Q: The target is a Streptomyces violaceusniger group protein containing an AsnC/Lrp transcription regulator ligand binding domain.

Target: MIHAVVLISVRDESAIGAVARRVETSVHVNYVQAVRGSYNVMALVNVASHAELAFLTGIECERTEGVKDIVTHIVSCSLEGCACEPELGWLFRD

Starting antibody Fv: VH: EVQLVESGGGLVQPGGSLRLSCAASGYTSKIYPINWVRQAPGKGLEWVGDINIFFGFTNYNQNFKDRFTISRDKSKNTAYLQMNSLRAEDTAVYYCARELRNKYDRDLDFYWGQGTLVTVSS VL: DIQMTQSPSSLSASVGDRVTITCRASESVSDDLFTDLNWFQQKPGKAPKLLIYSASNLQSGVPSRFSGSGSGTDFTLTISSLQPEDFATYYCHQDWGLDWAFGQGTKVEIK

A: All structures and binding outcomes here are predicted from modelled complexes, not measured.

Q: Numbering sequentially along each chain, what do VH Ile31Leu, Phe57Lys and Asn59Ser do?

A: VH Ile31 packs against target Tyr31 and hydrogen-bonds to it through its backbone. VH Phe57 rests on target Gln33, Val35, Met42 and Phe92, while VH Asn59 grazes Ala34 and Arg36. The variant is predicted to be very harmful, with no reliable binding pose. Lysine probably suits that largely nonpolar patch poorly.

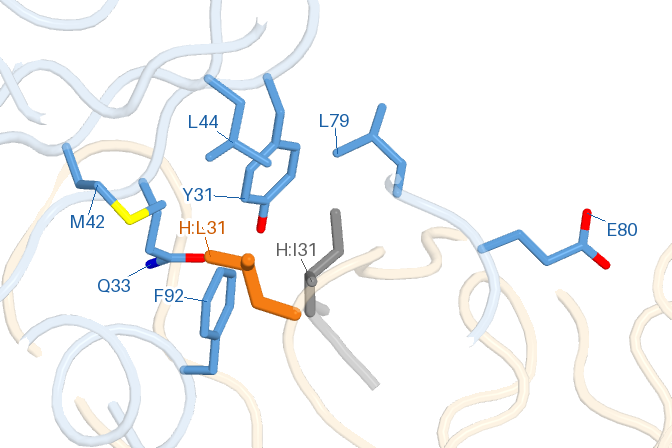
VH Ile31Leu near target Tyr31 and Leu44, with the old side chain gray, the new orange and target residues blue. Only one of the repeated predictions is pictured each time, with dashes for its possible hydrogen bonds; the text counts only contacts that most of the models share.

Q: What about VH Phe55Trp and Lys103Trp with VL Phe34Leu?

A: VH Phe55 packs against target Met42, Leu44 and Phe92, and VH Lys103 hydrogen-bonds to the backbone of target Ser26 and Val29. VL Phe34 lies along the target helix bearing Arg21, Arg22 and Thr25. The prediction is strongly harmful, leaving the pose uncertain. Tryptophan may be unable to replace lysine's bonds.

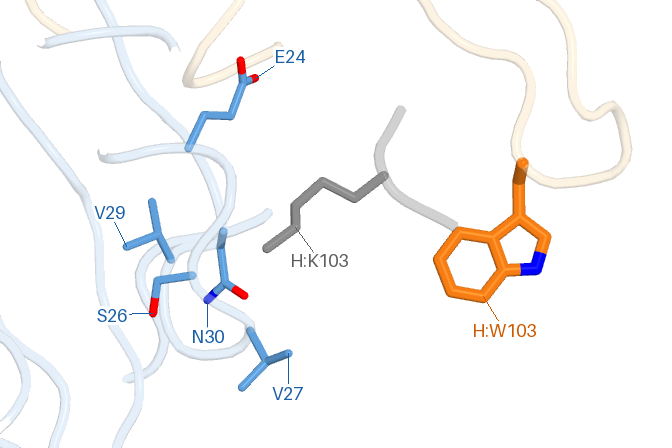
VH Lys103Trp, overlaid on the parent's pose, near target Ser26 and Val29.

Q: And VH Ser29Gly and Asn52Asp with VL Leu33Tyr?

A: VH Asn52, in CDR-H2, hydrogen-bonds to target Tyr31 and Gln33. VH Ser29 only brushes target Glu80, as VL Leu33 does Arg22. These substitutions are predicted to be very harmful, and no dependable complex emerges. Aspartate lacks asparagine's hydrogen-bond donor, a possible cause.

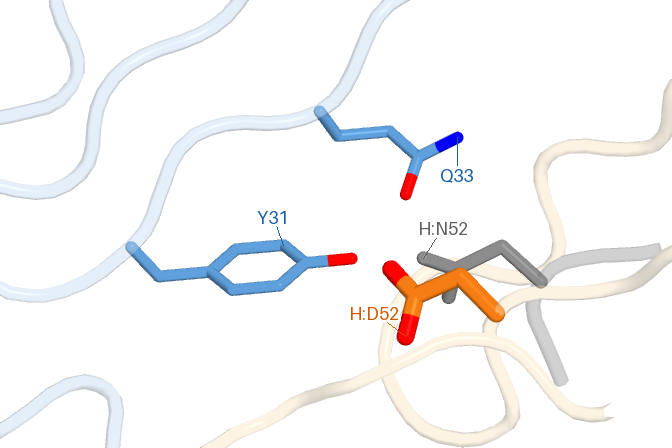
VH Asn52Asp beside target Tyr31 and Gln33.

Q: How do VL Asp31Met and Leu98Glu fare?

A: VL Asp31 forms a salt bridge with target Arg22, and VL Leu98, in CDR-L3, nestles against target Ile16, Ala34, Val35 and Arg36. The pair is predicted to be severely harmful, without a convincing pose. Methionine cannot keep the salt bridge, and glutamate may sit badly among nonpolar groups.

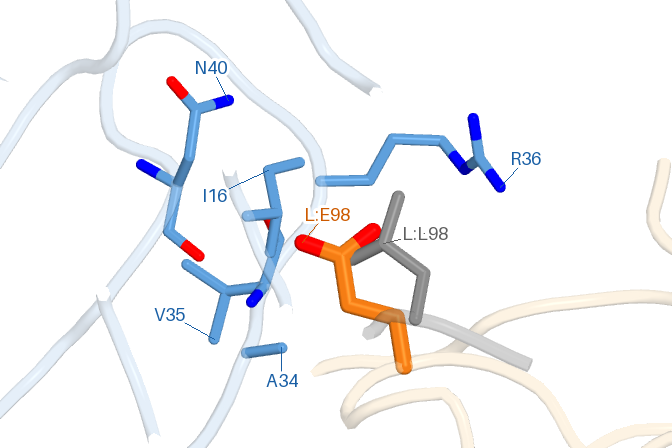
VL Leu98Glu, overlaid on the parent's pose, near target Ile16 and Arg36.

Q: What follows from VH Ile31Arg and Phe54Gly with VL Leu98Arg?

A: VH Ile31 touches target Tyr31, VH Phe54 covers Glu85 and Leu88, and VL Leu98 occupies the patch by Ile16. A very harmful effect is predicted, with docking unresolved. Glycine removes a whole aromatic ring, which could matter, but no substitution is isolated.

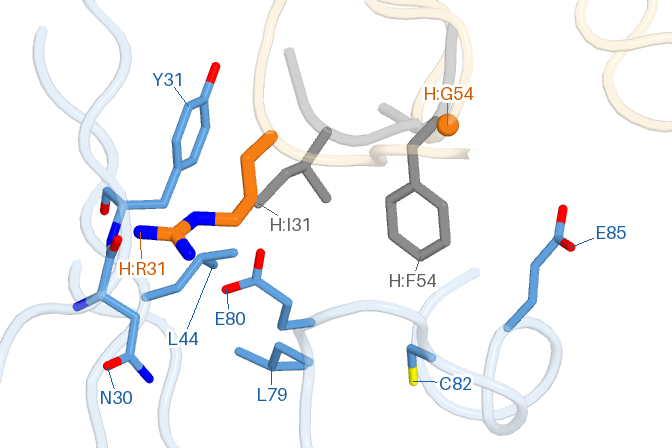
VH Ile31Arg and Phe54Gly, overlaid on the parent's pose, near target Tyr31 and Glu85.

Q: What about VH Lys103Tyr with VL Phe34Glu?

A: The lysine bonds to the target backbone at Ser26 and Val29, and the phenylalanine lies against target Arg21, Arg22 and Thr25. This too is predicted to be highly harmful, yielding no trustworthy pose. Glutamate complements arginine's charge, but perhaps cannot replace the ring's packing.

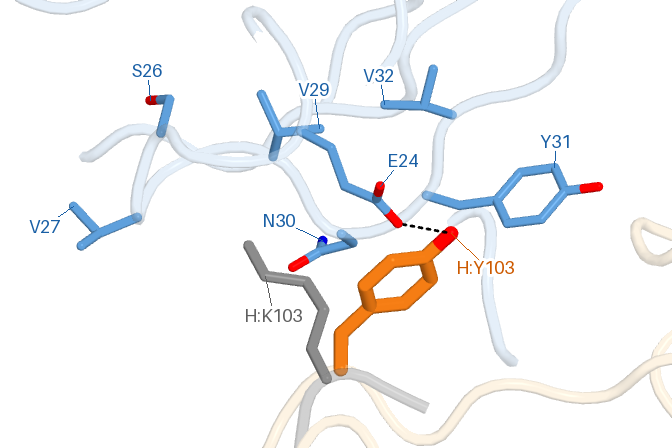
VH Lys103Tyr near target Ser26 and Val29.

Q: And VH Asn52Val and Phe54Tyr with VL Gly97Met?

A: VH Asn52 bonds to target Tyr31 and Gln33, VH Phe54 meets Glu85 and Leu88, and VL Gly97 skims Ile16, Gly17 and Ala34. The combination is predicted to be very harmful, and its placement is unreliable. Valine's side chain cannot hydrogen-bond, and methionine may crowd the space glycine leaves.

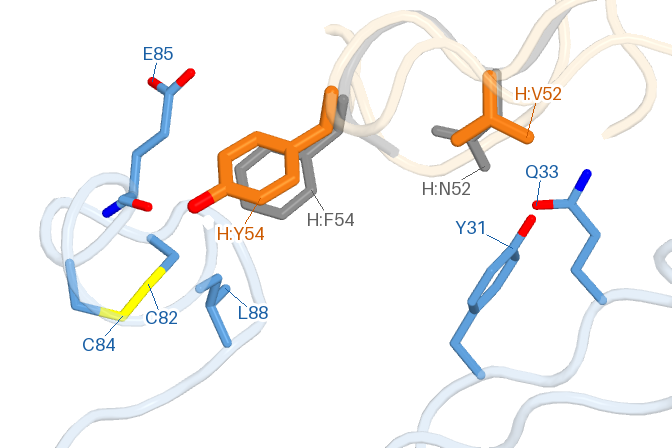
VH Phe54Tyr and Asn52Val, overlaid on the parent's pose, near target Tyr31, Gln33 and Glu85.

Q: What happens with VH Phe55Met and Lys103Asp plus VL Phe34Trp?

A: VH Phe55 sits on the target's Met42 patch, VH Lys103 bonds to its backbone, and VL Phe34 flanks its Arg21. The predicted effect is severely harmful, again without a credible pose, so the starting design remains the parent. Aspartate may repel the backbone carbonyls that lysine can bond to.

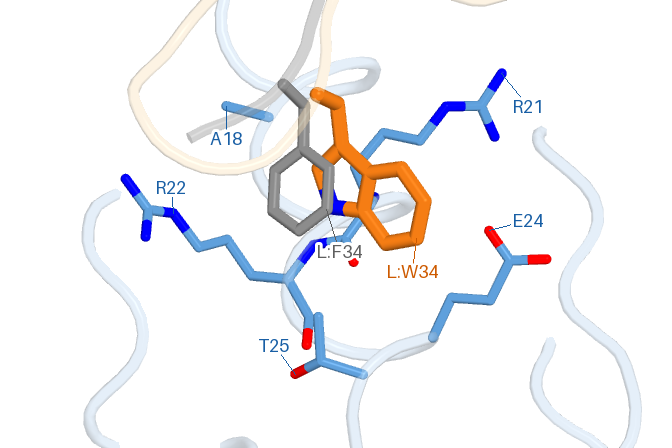
VL Phe34Trp, overlaid on the parent's pose, near target Arg21, Arg22 and Thr25.

Q: What do VH Leu100Glu and Asp107Lys with VL Leu98Arg do?

A: Neither VH residue, both in CDR-H3, consistently touches the target, while VL Leu98 packs by target Ile16. The variant is predicted to be helpful and becomes the parent. VL Arg98 leaves Ile16 but forms a salt bridge with target Glu13, despite the like charge of target Arg36 nearby. VH Arg106 gains a salt bridge with target Glu24. The new VH residues make no steady contact and may reshape their loop. VL Arg98 also appeared in a harmful variant, so the accompanying substitutions evidently matter.

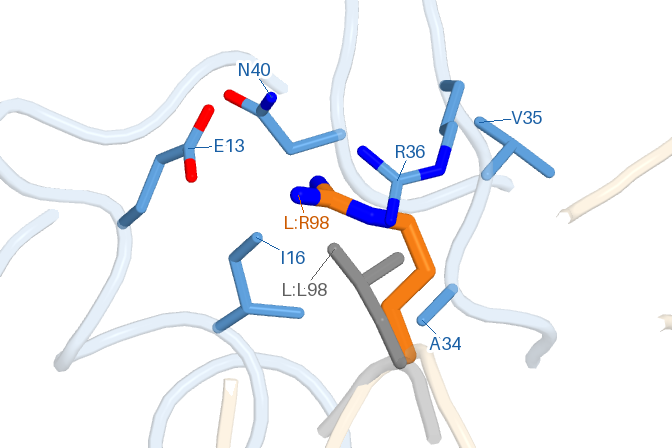
VL Leu98Arg near target Glu13, Ile16 and Arg36.

Q: From this parent, what about VH Lys30Gln and Ile31Tyr with VL Trp96Asn?

A: VH Lys30 has no steady contact, and VH Ile31 touches target Tyr31. VL Trp96 covers target Gly17, Ala18 and Arg21, with a backbone bond to Arg21. The set is predicted to be very harmful, with no pose established. Asparagine is probably too small to cover that helix face.

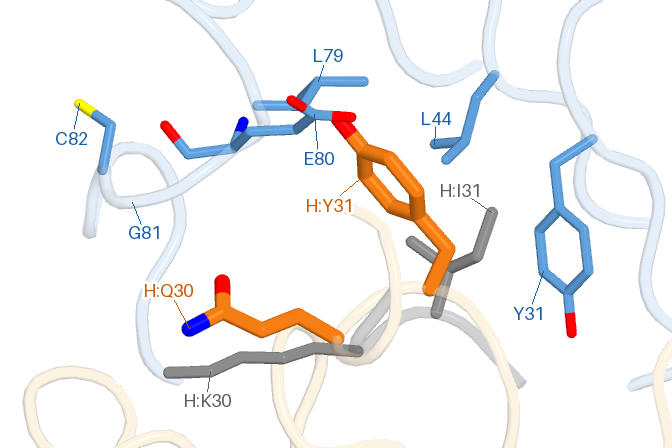
VH Ile31Tyr and Lys30Gln near target Tyr31 and Leu79.

Q: And VL Asp32Val, Asp36Thr and Trp96Gln?

A: VL Asp32 and Asp36, in CDR-L1, form salt bridges with target Arg22 and Arg21 respectively, beside the helix face under VL Trp96. A strongly harmful result is predicted, with no reliable complex. Removing two charges and the large ring probably undermines the hold on this helix.

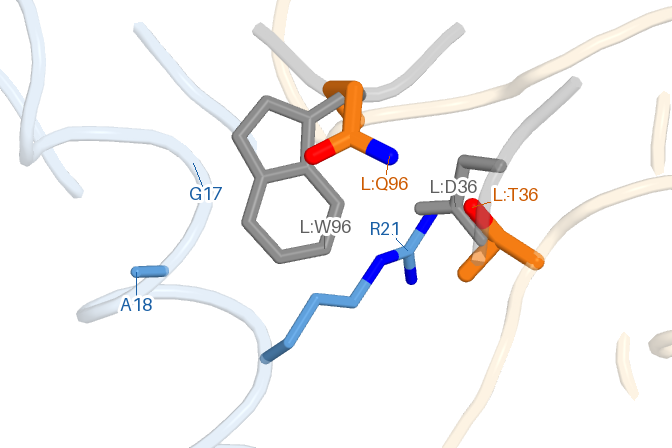
VL Trp96Gln and Asp36Thr near target Gly17, Ala18 and Arg21.

Q: How do VH Pro33Lys and Phe110Tyr fare?

A: In the parent, VH Pro33 only grazes target Tyr31 and Gln33, and VH Phe110 has no steady contact. The pair is predicted to be helpful, and both carry forward. VH Lys33 packs against target Gln33, while VH Tyr110 still makes no lasting contact. VH Asn52 gains a hydrogen bond to target Tyr31, and VH Phe55 reaches Leu79. Lysine's longer side chain may help seat the neighbouring loop.

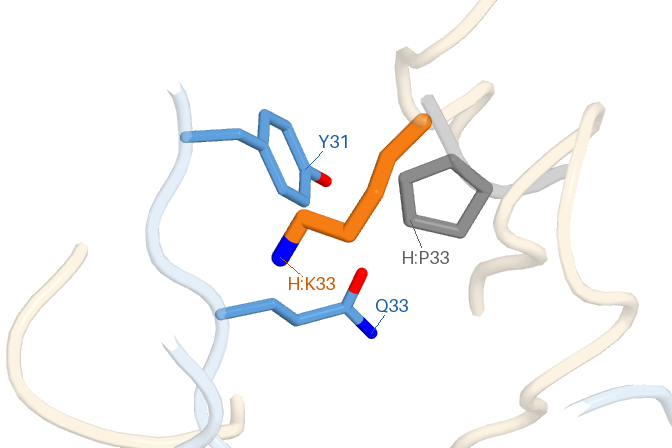
VH Pro33Lys beside target Tyr31 and Gln33.

Q: What about VL Ser30Gly, Gln59Lys and Arg98Leu?

A: VL Ser30 and Gln59 make no steady contact. VL Arg98 pairs with target Glu13 and bonds to the Val35 backbone, but lies close to Arg36. Predicted to be helpful, this variant becomes the parent. The restored leucine packs against target Ile16, Ala34, Val35 and Arg36, and VH Phe57 gains contact with Gln33. Better packing and less repulsion may outweigh the lost salt bridge, though the other two substitutions could contribute without touching the target.

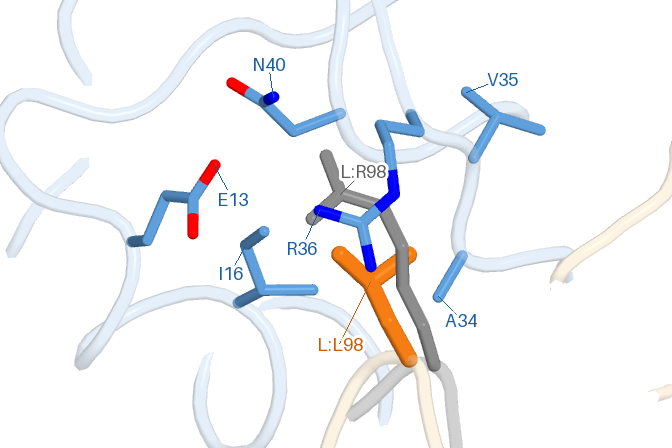
VL Arg98Leu near target Glu13, Ile16 and Arg36.

Q: And VH Asp105Gly with VL Thr35Val?

A: Neither original residue touches the target consistently. The pair is predicted to be harmful. VH Gly105 just brushes target Glu24, and VL Val35 has no steady contact. Elsewhere, VH Phe55 gains target Leu88 but loses Leu91 and its backbone bond to Arg93. Contacts at the substituted positions do not explain the result.

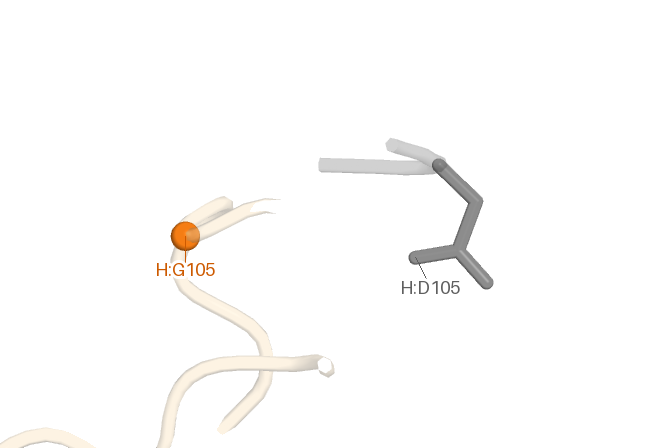
VH Asp105Gly, with the parent overlaid on the new pose and no target residue close enough to draw.

Q: What do VH Asn52Phe with VL Asn57Lys and Leu98Ile do?

A: VH Asn52 bonds to target Tyr31 and Gln33, VL Asn57 has no steady contact, and VL Leu98 packs by target Ile16. The prediction is harmful. VL Ile98 keeps leucine's partners, and VL Lys57 gains none. VH Phe52 packs against target Tyr31, Gln33, Met42 and Leu44, but the hydrogen bonds disappear, as does VH Lys33's contact with Gln33. Added nonpolar surface may not repay those losses.

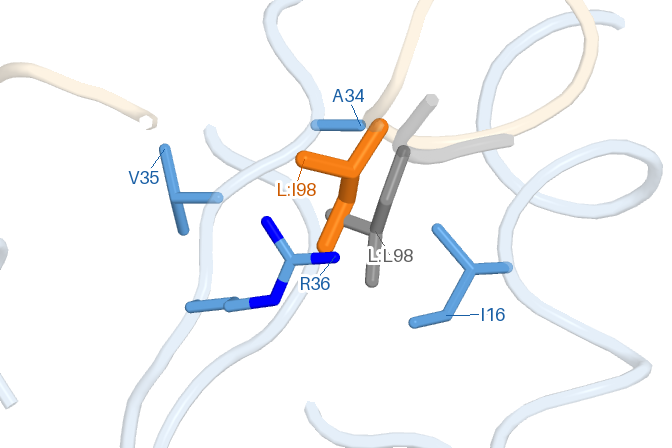
VL Leu98Ile near target Ile16, Ala34, Val35 and Arg36.

Q: What about VH Lys33Pro and Asn102Asp?

A: VH Lys33 packs against target Gln33, and VH Asn102 has no steady contact. Together the substitutions are predicted to be harmful. Proline still touches Gln33 and the aspartate gains no partner, but VH Asn52 loses its bond to target Tyr31. That bond arrived alongside VH Lys33, suggesting that lysine supports it, though neither variant changes this position alone.

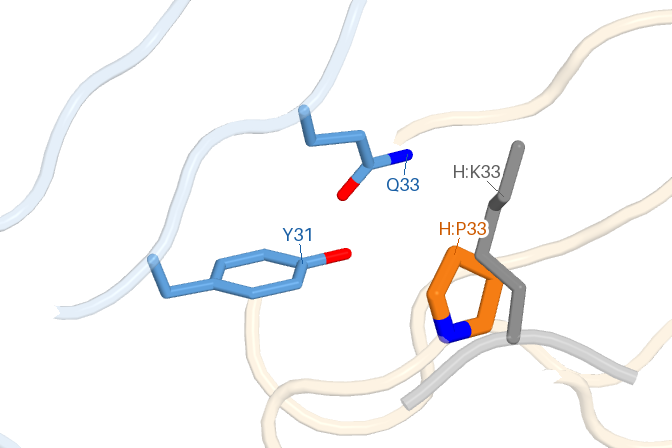
VH Lys33Pro beside target Tyr31 and Gln33.

Q: And VH Phe54Trp and Gly56Ala with VL Gly97Asp?

A: VH Phe54 now packs against target Leu79 and Phe92. VH Gly56 skims target Arg93, and VL Gly97 skims Ile16, Gly17 and Ala34. This variant is predicted to be harmful. VH Trp54 meets target Cys82 instead, and neither glycine replacement keeps a steady contact. VH Phe55 loses target Leu79 and its backbone bond to Arg93, suggesting that added bulk displaces CDR-H2.

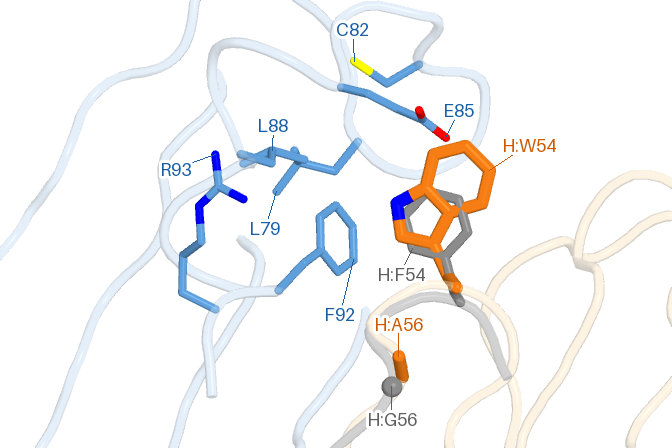
VH Phe54Trp and Gly56Ala near target Leu79, Cys82, Phe92 and Arg93.

Q: Which design is best overall?

A: The current parent, carrying VH Pro33Lys, Leu100Glu, Asp107Lys and Phe110Tyr with VL Ser30Gly and Gln59Lys. It is predicted to bind far better than the start, with a confidently modelled interface.

Its sequence is: VH: EVQLVESGGGLVQPGGSLRLSCAASGYTSKIYKINWVRQAPGKGLEWVGDINIFFGFTNYNQNFKDRFTISRDKSKNTAYLQMNSLRAEDTAVYYCAREERNKYDRKLDYYWGQGTLVTVSS VL: DIQMTQSPSSLSASVGDRVTITCRASESVGDDLFTDLNWFQQKPGKAPKLLIYSASNLKSGVPSRFSGSGSGTDFTLTISSLQPEDFATYYCHQDWGLDWAFGQGTKVEIK

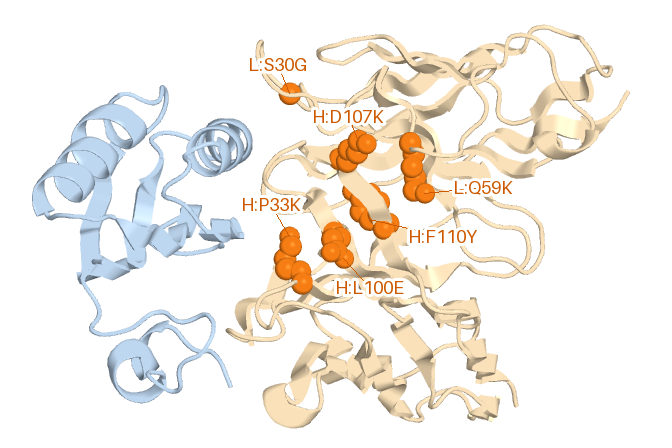
The final complex, with the target pale blue, the binder pale orange and side chains differing from the start as orange spheres.

Q: What does this target want from a binder?

A: The predictions favor VH Phe54, Phe55 and Phe57 on the target's nonpolar surface around Met42, Leu79 and Phe92. They favor hydrogen bonding from VH Asn52 to target Tyr31 and Gln33, flanked by VH Ile31 and Lys33, and from VH Lys103 to the target backbone.

Target Arg21 and Arg22 suit acidic VL Asp31, Asp32, Asp36 and Asp95, with aromatic VL Phe34 and Trp96 covering their helix. Nonpolar VL Leu98 fits beside target Ile16. Further salt bridges join VL Asp99 to target Arg36, and VH Arg106, Lys74 and Arg72 to target Glu24, Glu85 and Asp94 respectively.

Because substitutions come in groups, individual preferences are inferences, but the predictions argue against replacing these aromatic rings, removing the VL aspartates, sacrificing the hydrogen bonds of VH Asn52 or Lys103, or enlarging VH Gly56 and VL Gly97.